The target was the transcription factor Pcc1 from a Euryarchaeota archaeon.

Target sequence: MKKSDAWIATIRAKNEHCTSLIASLACEEVDCELVDSQTLMVTIEGKSASDLRAKYNSTMRSLRAASEILETIGD

Starting nanobody binder, numbered sequentially along the chain: EVQLVESGGGLVQPGGSLTLSCAASGFTISTYYMAWYRQAPGKKRELVAYILPSGKAIYMKSVKGRFTISRDNAKNSVYLQMNSLRAEDTAVYYCAAGSTPYYFDYWGQGTLVTVSS

Folding the sequences together gives this model.
């Protein structure tokens, strides 16, 4: 059994409004850190492959929604 | 009149510590997204730490584990505890407050932090 293998995914999101992206993830089970002023690193850990996939999909939906709002405001 | 007033900046040696304070007046921070930004000479202003109304805090990678942002809604203030300071942390530090996550409504005047031997 590979015990050191956690079900982990990382998402690197580049956006000039990282604070909006972070806020969109307030309810997600994810760890966030800013790599630089425009780059957010999101780390997701699941208990299984299916758990990881569900968390990843939820996280991506939140990030995509936030990005769409920011594009509208920017215009 | 809305104000954000930073204090606590100064000259400190590498490895030292400082606590920055940001006192808000004219509005209540309890539902606000609060942040610390910094700007070094010749560089763009960059987000250092961000704290949601819930108290969840997020940090720039280079300061994570060394800096701690906190909020005290009863005192209407936000703090940045800076430990293990490095020369690269030298900058003017700004407090920012936003009623929404999409932009910051208010900015302070900044407080200078210089880390030098």
């Amino acid at each position: 059994m590979k015990k050191s293998d956690a079900w982990i995914a990382t998402i690197r999101a580049k956006n000039e409004h990282c604070t909006s992206l972070i806020a969109s993830l307030a309810c997600e089970e994810v760890d966030c850190e800013l790599v630089d002023s425009q780059t957010l690193m999101v780390t997701i850990e699941g208990k299984s492959a299916s758990d990881l996939r569900a968390k990843y999909n939820s996280t991506m939906r939140s990030l995509r929604a936030a990005s769409e709002i920011l594009e509208t405001i920017g215009d | 009149e809305v104000q954000l007033v930073e204090s606590g900046g100064g000259l400190v040696q590498p490895g030292g510590s400082l606590t920055l304070s940001c006192a808000a007046s004219g509005f209540t921070i309890s539902t606000y997204y609060m942040a610390w930004y910094r700007q070094a000479p010749g560089k763009k202003r960059e987000l250092v730490a961000y704290i949601l109304p819930s108290g969840k805090a997020i940090y720039m990678k280079s300061v994570k584990g060394r800096f701690t942002i906190s909020r005290d809604n009863a005192k209407n203030s936000v703090y940045l505890q800076m430990n293990s300071l490095r020369a690269e942390d030298t900058a003017v530090y700004y407090c920012a407050a936003g009623s929404t996550p999409y932009y910051f409504d208010y900015w302070g005047q900044g407080t200078l932090v210089t880390v030098s031997s």

All structures and binding outcomes here were predicted by computation, and none was measured.

## Variant 1: positions 56 and 104

The binder was edited from Lys56 to Leu in CDR2 and from Phe104 to Asn in CDR3. Lys56 had only grazed target Leu25, Ala26, Glu28 and Val30, while Phe104 had rested against target Thr19.

Carrying these edits, the binder was predicted to attach less firmly, so the starting sequence remained the working design. No reliable bound arrangement emerged. The small, polar Asn may have covered Thr19 poorly, but its effect could not be separated from the loss of the lysine.

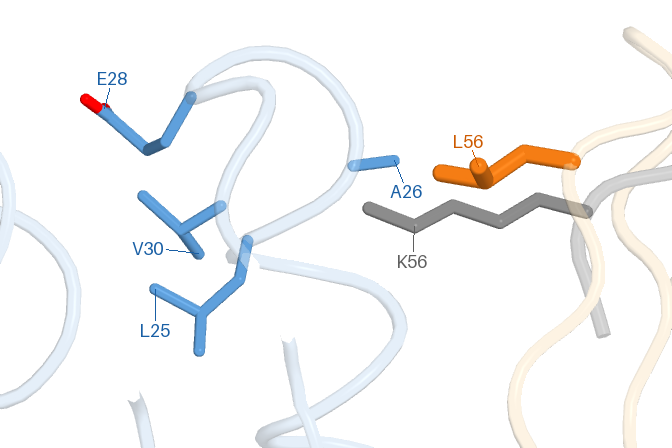
Lys56 to Leu near target Leu25, Ala26, Glu28 and Val30, with the old side chain gray, the new one orange and target residues blue. Dashes in these pictures mark polar contacts in a single prediction; the discussion ignores those that don't recur across predictions.

## Variant 2: positions 58 and 102

The edits were Ile58 to Leu in CDR2 and Tyr102 to Asn in CDR3. Ile58 had lain against Ile22 on a target helix and Cys32 and Leu34 on a target strand. Tyr102 had touched target Ser20, Ile69 and Ile73.

With this pair included, the binder was expected to underperform the working design, and neither edit was kept. Its placement was uncertain. Leu branches differently from Ile, and Asn lacks an aromatic face, so either could have disturbed nonpolar packing.

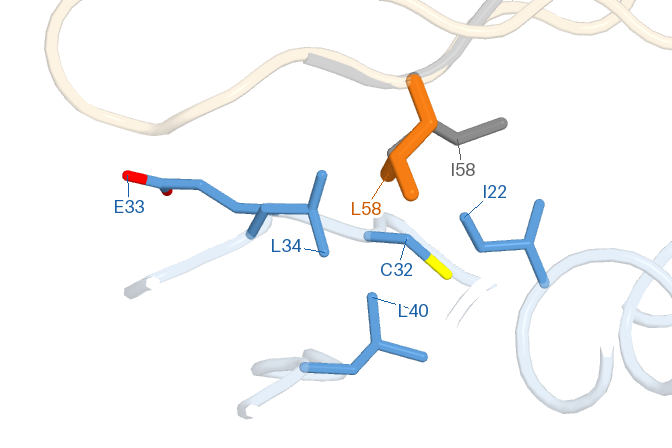
Ile58 to Leu beside target Ile22, Cys32 and Leu34.

## Variant 3: positions 58 and 102

Ile58 to Phe was paired with Tyr102 to Thr, again replacing the side chains that met the target around Ile22 and Ile73, respectively.

Predicted binding strength was lower than for the working design, which stayed in place. Without a dependable model of the complex, the reason could only be inferred: Phe may have crowded the space between helix and strand, or Thr may have fallen short of the target's isoleucines.

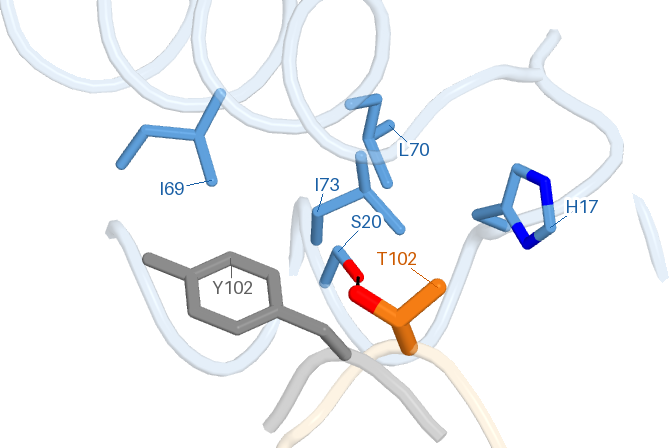
Tyr102 to Thr near target Ser20, Ile69, Leu70 and Ile73.

## Variant 4: positions 59 and 104

Tyr59 to Phe removed a hydroxyl in CDR2, and Phe104 to Tyr added one in CDR3. The main chain of Tyr59 had hydrogen-bonded to that of target Leu34, and Phe104 had contacted target Thr19.

In this variant, the binder's modelled hold on the target was weaker, and the pair was dropped. No clear binding position was found. A hydroxyl at 104 could have been costly to bury without a partner, although that edit was never tested alone.

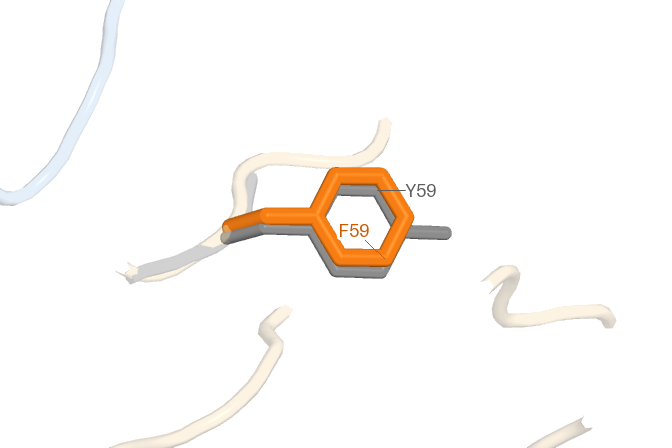
Tyr59 to Phe, with no target residue close enough to be drawn.

## Variant 5: positions 101 and 104

Pro101 to Leu and Phe104 to Asn both lay in CDR3. Pro101 had touched target Ala23 and hydrogen-bonded through its backbone to target Ser20, while Phe104 had met Thr19 on the same helix.

These edits yielded a binder predicted to grip less firmly than the working design, and they were discarded. The new contacts could not be assigned reliably. Asn104 had now appeared in two losing variants, suggesting that the ring mattered, though the bulkier Leu101 might also have fitted poorly.

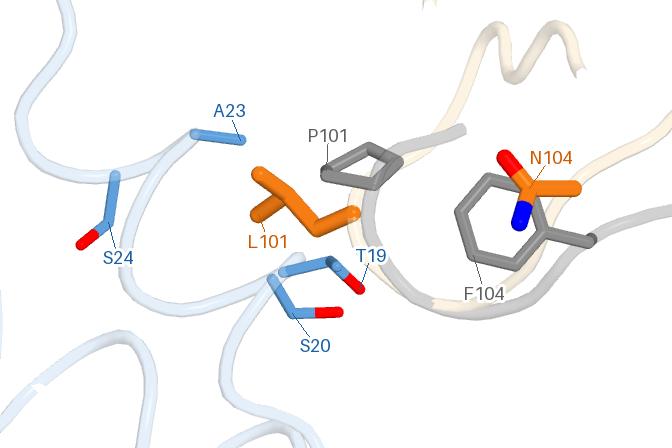
Pro101 to Leu and Phe104 to Asn beside target Thr19, Ser20 and Ala23.

## Variant 6: positions 56, 58 and 102

This variant combined Lys56 to Asp, Ile58 to Trp and Tyr102 to Asn. Lys56 had skimmed the target loop containing Glu28, Ile58 had sat between target Ile22 and Leu34, and Tyr102 had reached target Ile69 and Ile73.

So edited, the binder was predicted to bind less strongly, leaving the working design unchanged. It could not be placed with confidence. Plausible causes included repulsion between Asp56 and target Glu28, crowding by Trp58 and lost aromatic packing at 102.

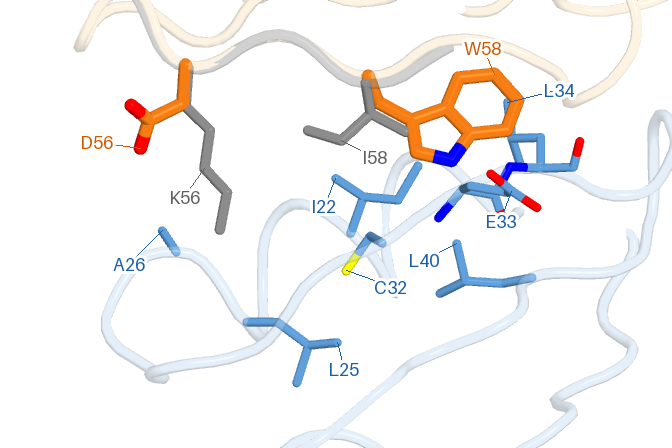
Ile58 to Trp and Lys56 to Asp, overlaid on the earlier design's pose, near target Ile22, Leu25, Cys32 and Leu34.

## Variant 7: positions 57, 58 and 59

Three neighbours in CDR2 changed: Ala57 to Thr, Ile58 to Val and Tyr59 to Phe. Ala57 had made no lasting contact, Ile58 had touched target Ile22, Cys32 and Leu34, and Tyr59 had paired its backbone with that of Leu34.

Carrying these edits, the binder was predicted to attach more firmly, and it became the working design. Val58 retained the old contacts and added target Glu33, Phe59 kept the backbone bond, and Thr57 remained unengaged. The binder's unedited Lys56 gained a hydrogen bond to the backbone of target Leu25. Val is branched like Ile but shorter, which may have let CDR2 settle closer, although the gain belonged to the three edits together.

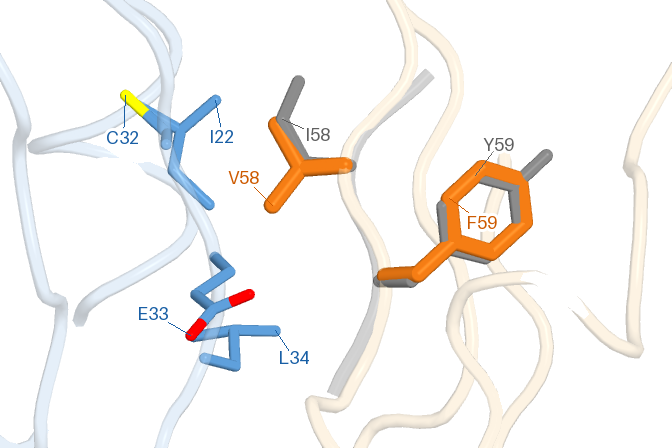
Ile58 to Val and Tyr59 to Phe beside target Ile22, Cys32, Glu33 and Leu34.

## Variant 8: positions 56 and 58

The edits were Lys56 to Leu and Val58 to Phe. Lys56 had bonded to the backbone of target Leu25, and Val58 had nestled against target Ile22 and the strand from Cys32 to Leu34.

With these edits included, the binder was expected to fall far below the working design, and they were rejected. No convincing complex formed in the model. The Leu side chain cannot donate a hydrogen bond, and Phe was probably too large for a site that suited Val.

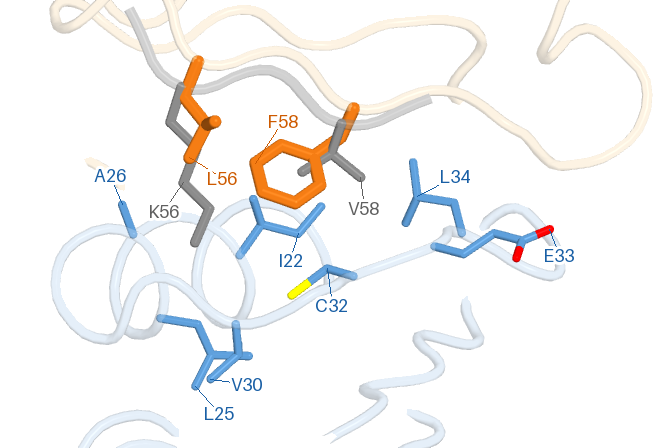
Val58 to Phe and Lys56 to Leu near target Ile22, Leu25, Cys32 and Leu34.

## Variant 9: positions 99 and 101

In CDR3, Ser99 to Ile accompanied Pro101 to Ala. Ser99 had lacked a consistent target partner, whereas Pro101 had touched target Ala23 and bonded through its backbone to target Ser20.

Computed binding strength was lower than for the working design, so the variant was set aside. Ala101 kept the Ser20 bond but lost Ala23, which the binder's Leu52 now touched. Ile99 did not engage the target. These small shifts did not clearly explain the decline.

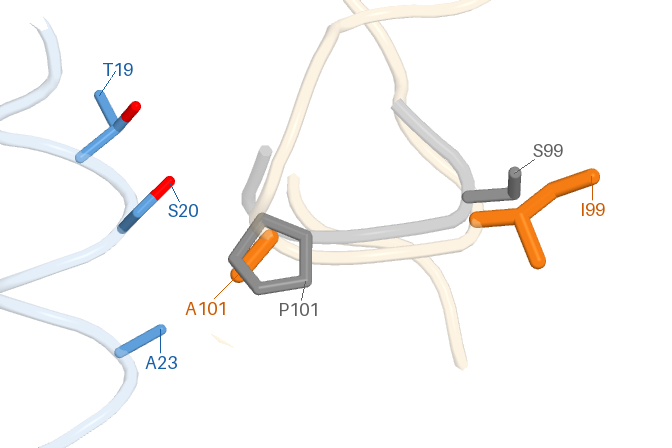
Pro101 to Ala and Ser99 to Ile, with target Thr19, Ser20 and Ala23.

## Variant 10: positions 52, 58 and 59

CDR2 received Leu52 to Ile, Val58 to Asn and Phe59 to Lys. Leu52 had rested on target Ala26, Val58 had occupied the patch around target Ile22 and Leu34, and Phe59 had made the main-chain bond to Leu34.

In this variant, the predicted hold on the target was far weaker, and the working design was retained. The bound geometry was unresolved. Placing polar Asn against a largely hydrophobic patch was a likely penalty, though the other edits could have contributed.

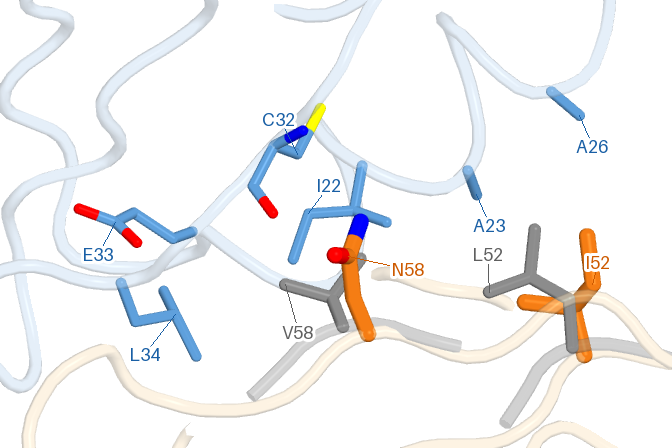
Val58 to Asn and Leu52 to Ile, overlaid on the earlier design's pose, near target Ile22, Ala26, Cys32 and Leu34.

## Variant 11: positions 98 and 101

Gly98 to Ser was combined with Pro101 to Ala in CDR3. Gly98 had made no persistent contact, and Pro101 had met target Ser20 and Ala23.

The pair yielded a binder predicted to grip more firmly, and both edits entered the working design. The backbone of Ala101 now hydrogen-bonded to target Thr19 and Ser20, including the main chain of Ser20, while Ser98 found no regular partner on the target. Because Ala101 had also appeared in the losing variant 9, the accompanying edit seemed to matter, perhaps through the shape of the loop.

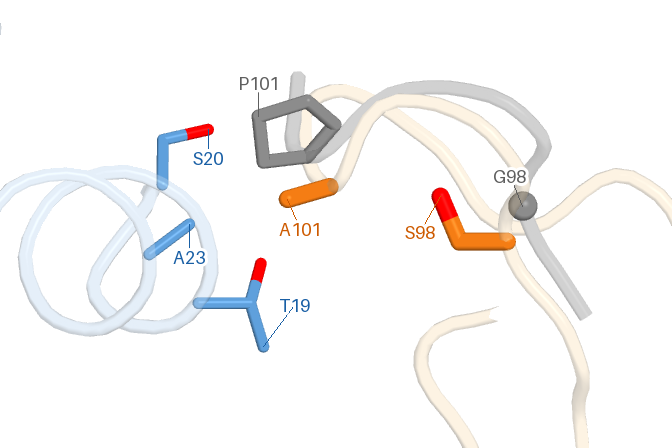
Pro101 to Ala and Gly98 to Ser, with target Thr19, Ser20 and Ala23.

## Variant 12: positions 59, 101 and 102

The edits were Phe59 to Tyr, Ala101 to Ser and Tyr102 to Gly. Backbone bonds had linked Phe59 to target Leu34 and Ala101 to target Thr19 and Ser20. Tyr102 had by now come to lie on target Leu70 and Ile73.

With all three included, the binder was expected to underperform the working design, and the set was not kept. Tyr59 preserved its bond, but Ser101 bonded only to Thr19, and Gly102 merely brushed Thr19 and Ser20. Losing the ring against Leu70 and Ile73 was the likeliest cause, and glycine may also have loosened the loop.

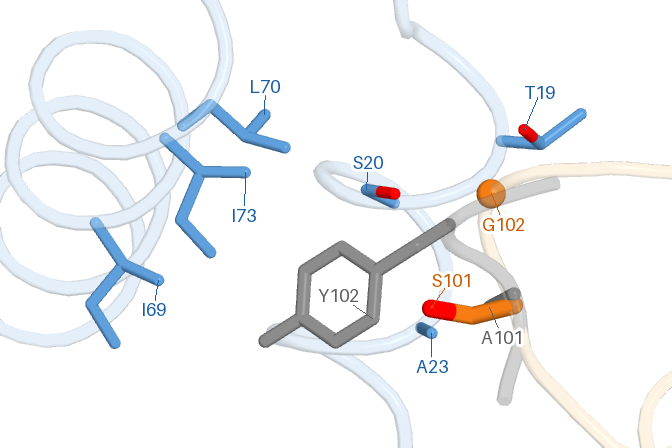
Tyr102 to Gly and Ala101 to Ser near target Thr19, Ser20, Leu70 and Ile73.

## Variant 13: positions 33 and 104

Tyr33 to Arg in CDR1 was paired with Phe104 to Tyr. The old rings had leaned on the same target helix, Tyr33 at Ala23 and Phe104 at Thr19.

Edited this way, the binder was predicted to bind much less strongly, and the working design stood. No trustworthy placement was obtained. Arg may have brought an unpaired charge against nonpolar Ala23, and Tyr104 had already featured in a losing variant.

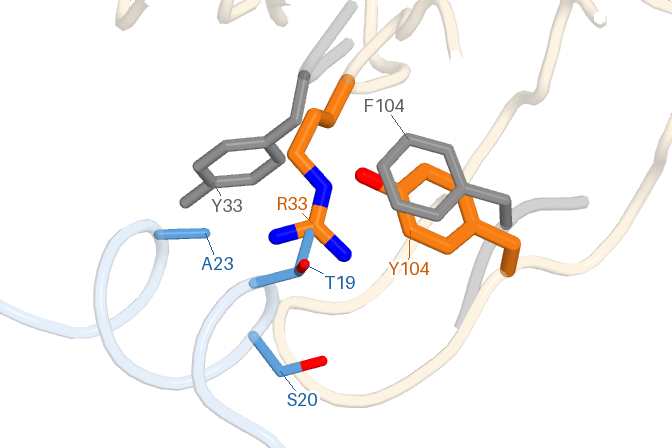
Tyr33 to Arg and Phe104 to Tyr beside target Thr19, Ser20 and Ala23.

## Variant 14: positions 101 and 102

Ala101 to Ser came with Tyr102 to Phe. Ala101 had bonded to target Thr19 and Ser20 through its backbone alone, and Tyr102 had covered target Leu70 and Ile73.

Carrying these edits, the binder was predicted to attach more firmly, and it became the working design. Ser101 kept backbone bonds to both residues, though no longer to the main chain of Ser20, and added a side-chain bond to Ser20. Phe102 contacted target His17 as well as Leu70 and Ile73. The pair probably matched the surface better by offering a hydroxyl to a polar site and a plain ring to a hydrophobic one.

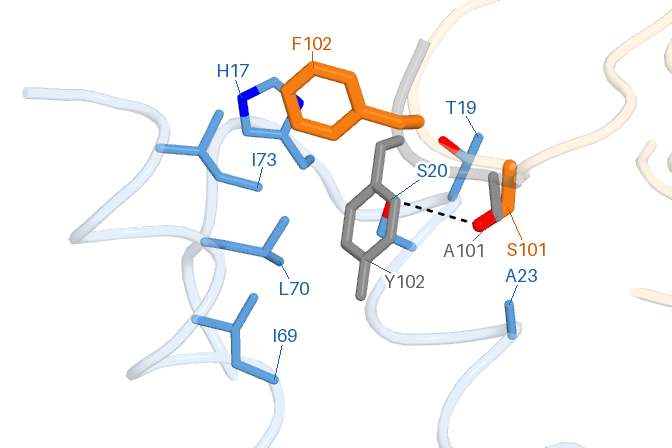
Tyr102 to Phe and Ala101 to Ser near target His17, Ser20, Leu70 and Ile73.

## Variant 15: positions 54, 101 and 102

Ser54 to Thr in CDR2 joined Ser101 to Ala and Phe102 to Tyr. Ser54 had made no stable contact, Ser101 had bonded to target Thr19 and Ser20, and Phe102 had touched target His17, Leu70 and Ile73.

Predicted binding strength was lower than for the working design, which was kept. Ala101 again made only backbone bonds, Tyr102 shifted to target Ser20, Ile69 and Leu70, and Thr54 stayed unengaged. The decline probably reflected undoing the edits of variant 14.

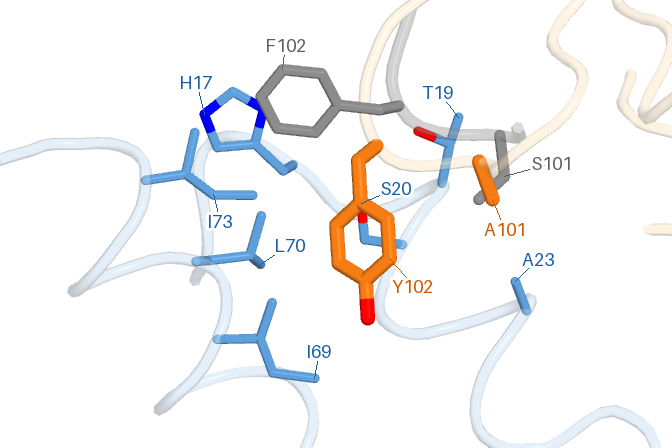
Phe102 to Tyr and Ser101 to Ala near target Thr19, Ser20, Ile69 and Leu70.

## Variant 16: positions 101 and 102

The edits were Ser101 to Asp and Phe102 to Tyr. The serine hydroxyl had bonded to target Ser20, and the ring had lain against target His17, Leu70 and Ile73.

In this variant, the modelled hold was weaker, and neither edit was adopted. Yet Asp101 bonded to target Thr19 and Ser20 and pressed against Ser20 and Ala23, while Tyr102 kept the ring contacts and added a backbone bond to His17. The contacts therefore did not explain the loss. Stripping water from the carboxylate or the hydroxyl may have cost more than the new interactions returned.

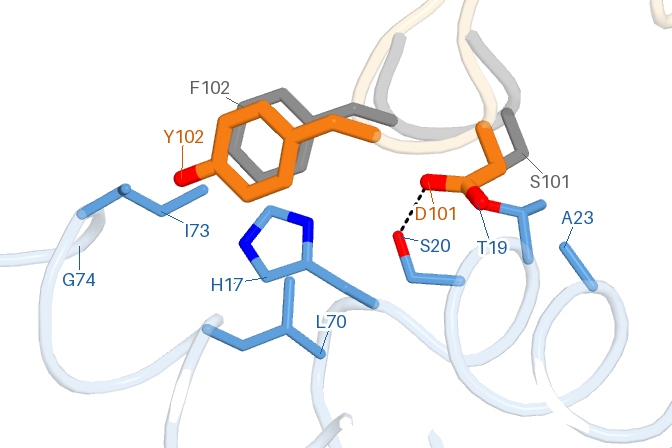
Phe102 to Tyr and Ser101 to Asp near target His17, Ser20, Ala23, Leu70 and Ile73.

## The final design and what the predictions favored

Variant 14 was the best design overall: EVQLVESGGGLVQPGGSLTLSCAASGFTISTYYMAWYRQAPGKKRELVAYILPSGKTVFMKSVKGRFTISRDNAKNSVYLQMNSLRAEDTAVYYCAASSTSFYFDYWGQGTLVTVSS

It differed from the start by Ala57 to Thr, Ile58 to Val, Tyr59 to Phe, Gly98 to Ser, Pro101 to Ser and Tyr102 to Phe. Its predicted binding was far better than that of the starting design, and its interface was modelled with moderate confidence.

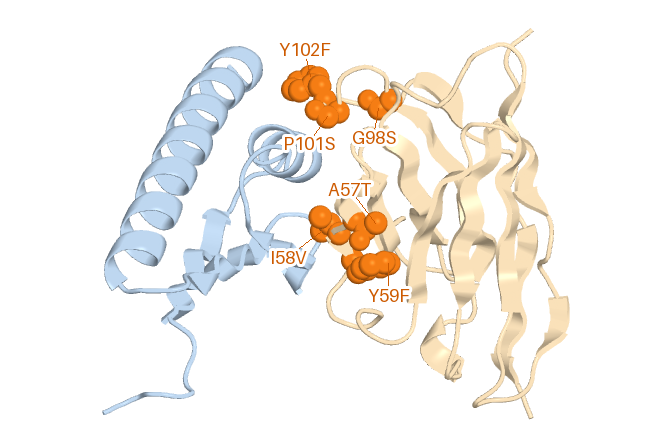
The final complex, with the target pale blue, the binder pale orange and side chains that differ from the start as orange spheres.

Along the target strand, the predictions favored a small, branched hydrophobic residue at binder position 58, facing target Ile22, Cys32 and Leu34. The backbones of binder Phe59 and Lys61 paired with Leu34, while binder Lys64 formed salt bridges with target Asp31 and Glu33. Nearby, binder Lys56 supplied a long hydrogen-bond donor to the backbone of target Leu25 and Glu28.

Against the target helices, the predictions favored a small, neutral hydroxyl side chain at binder position 101 together with Phe at 102, and retention of the rings of Tyr33 and Phe104. Binder Tyr50 also met target Thr19 and Ile22, with Leu52 on target Ala26 and Leu47 on target Leu34. Binder positions 47, 50, 61 and 64 were never edited, so their roles rested on modelled contacts alone.

The predictions disfavored variants with bulky or polar residues at 58, no lysine at 56, no ring at 102, Asn or Tyr at 104, Arg at 33 or Asp at 101. Since every variant carried several edits, these preferences were inferred from combinations rather than established one residue at a time.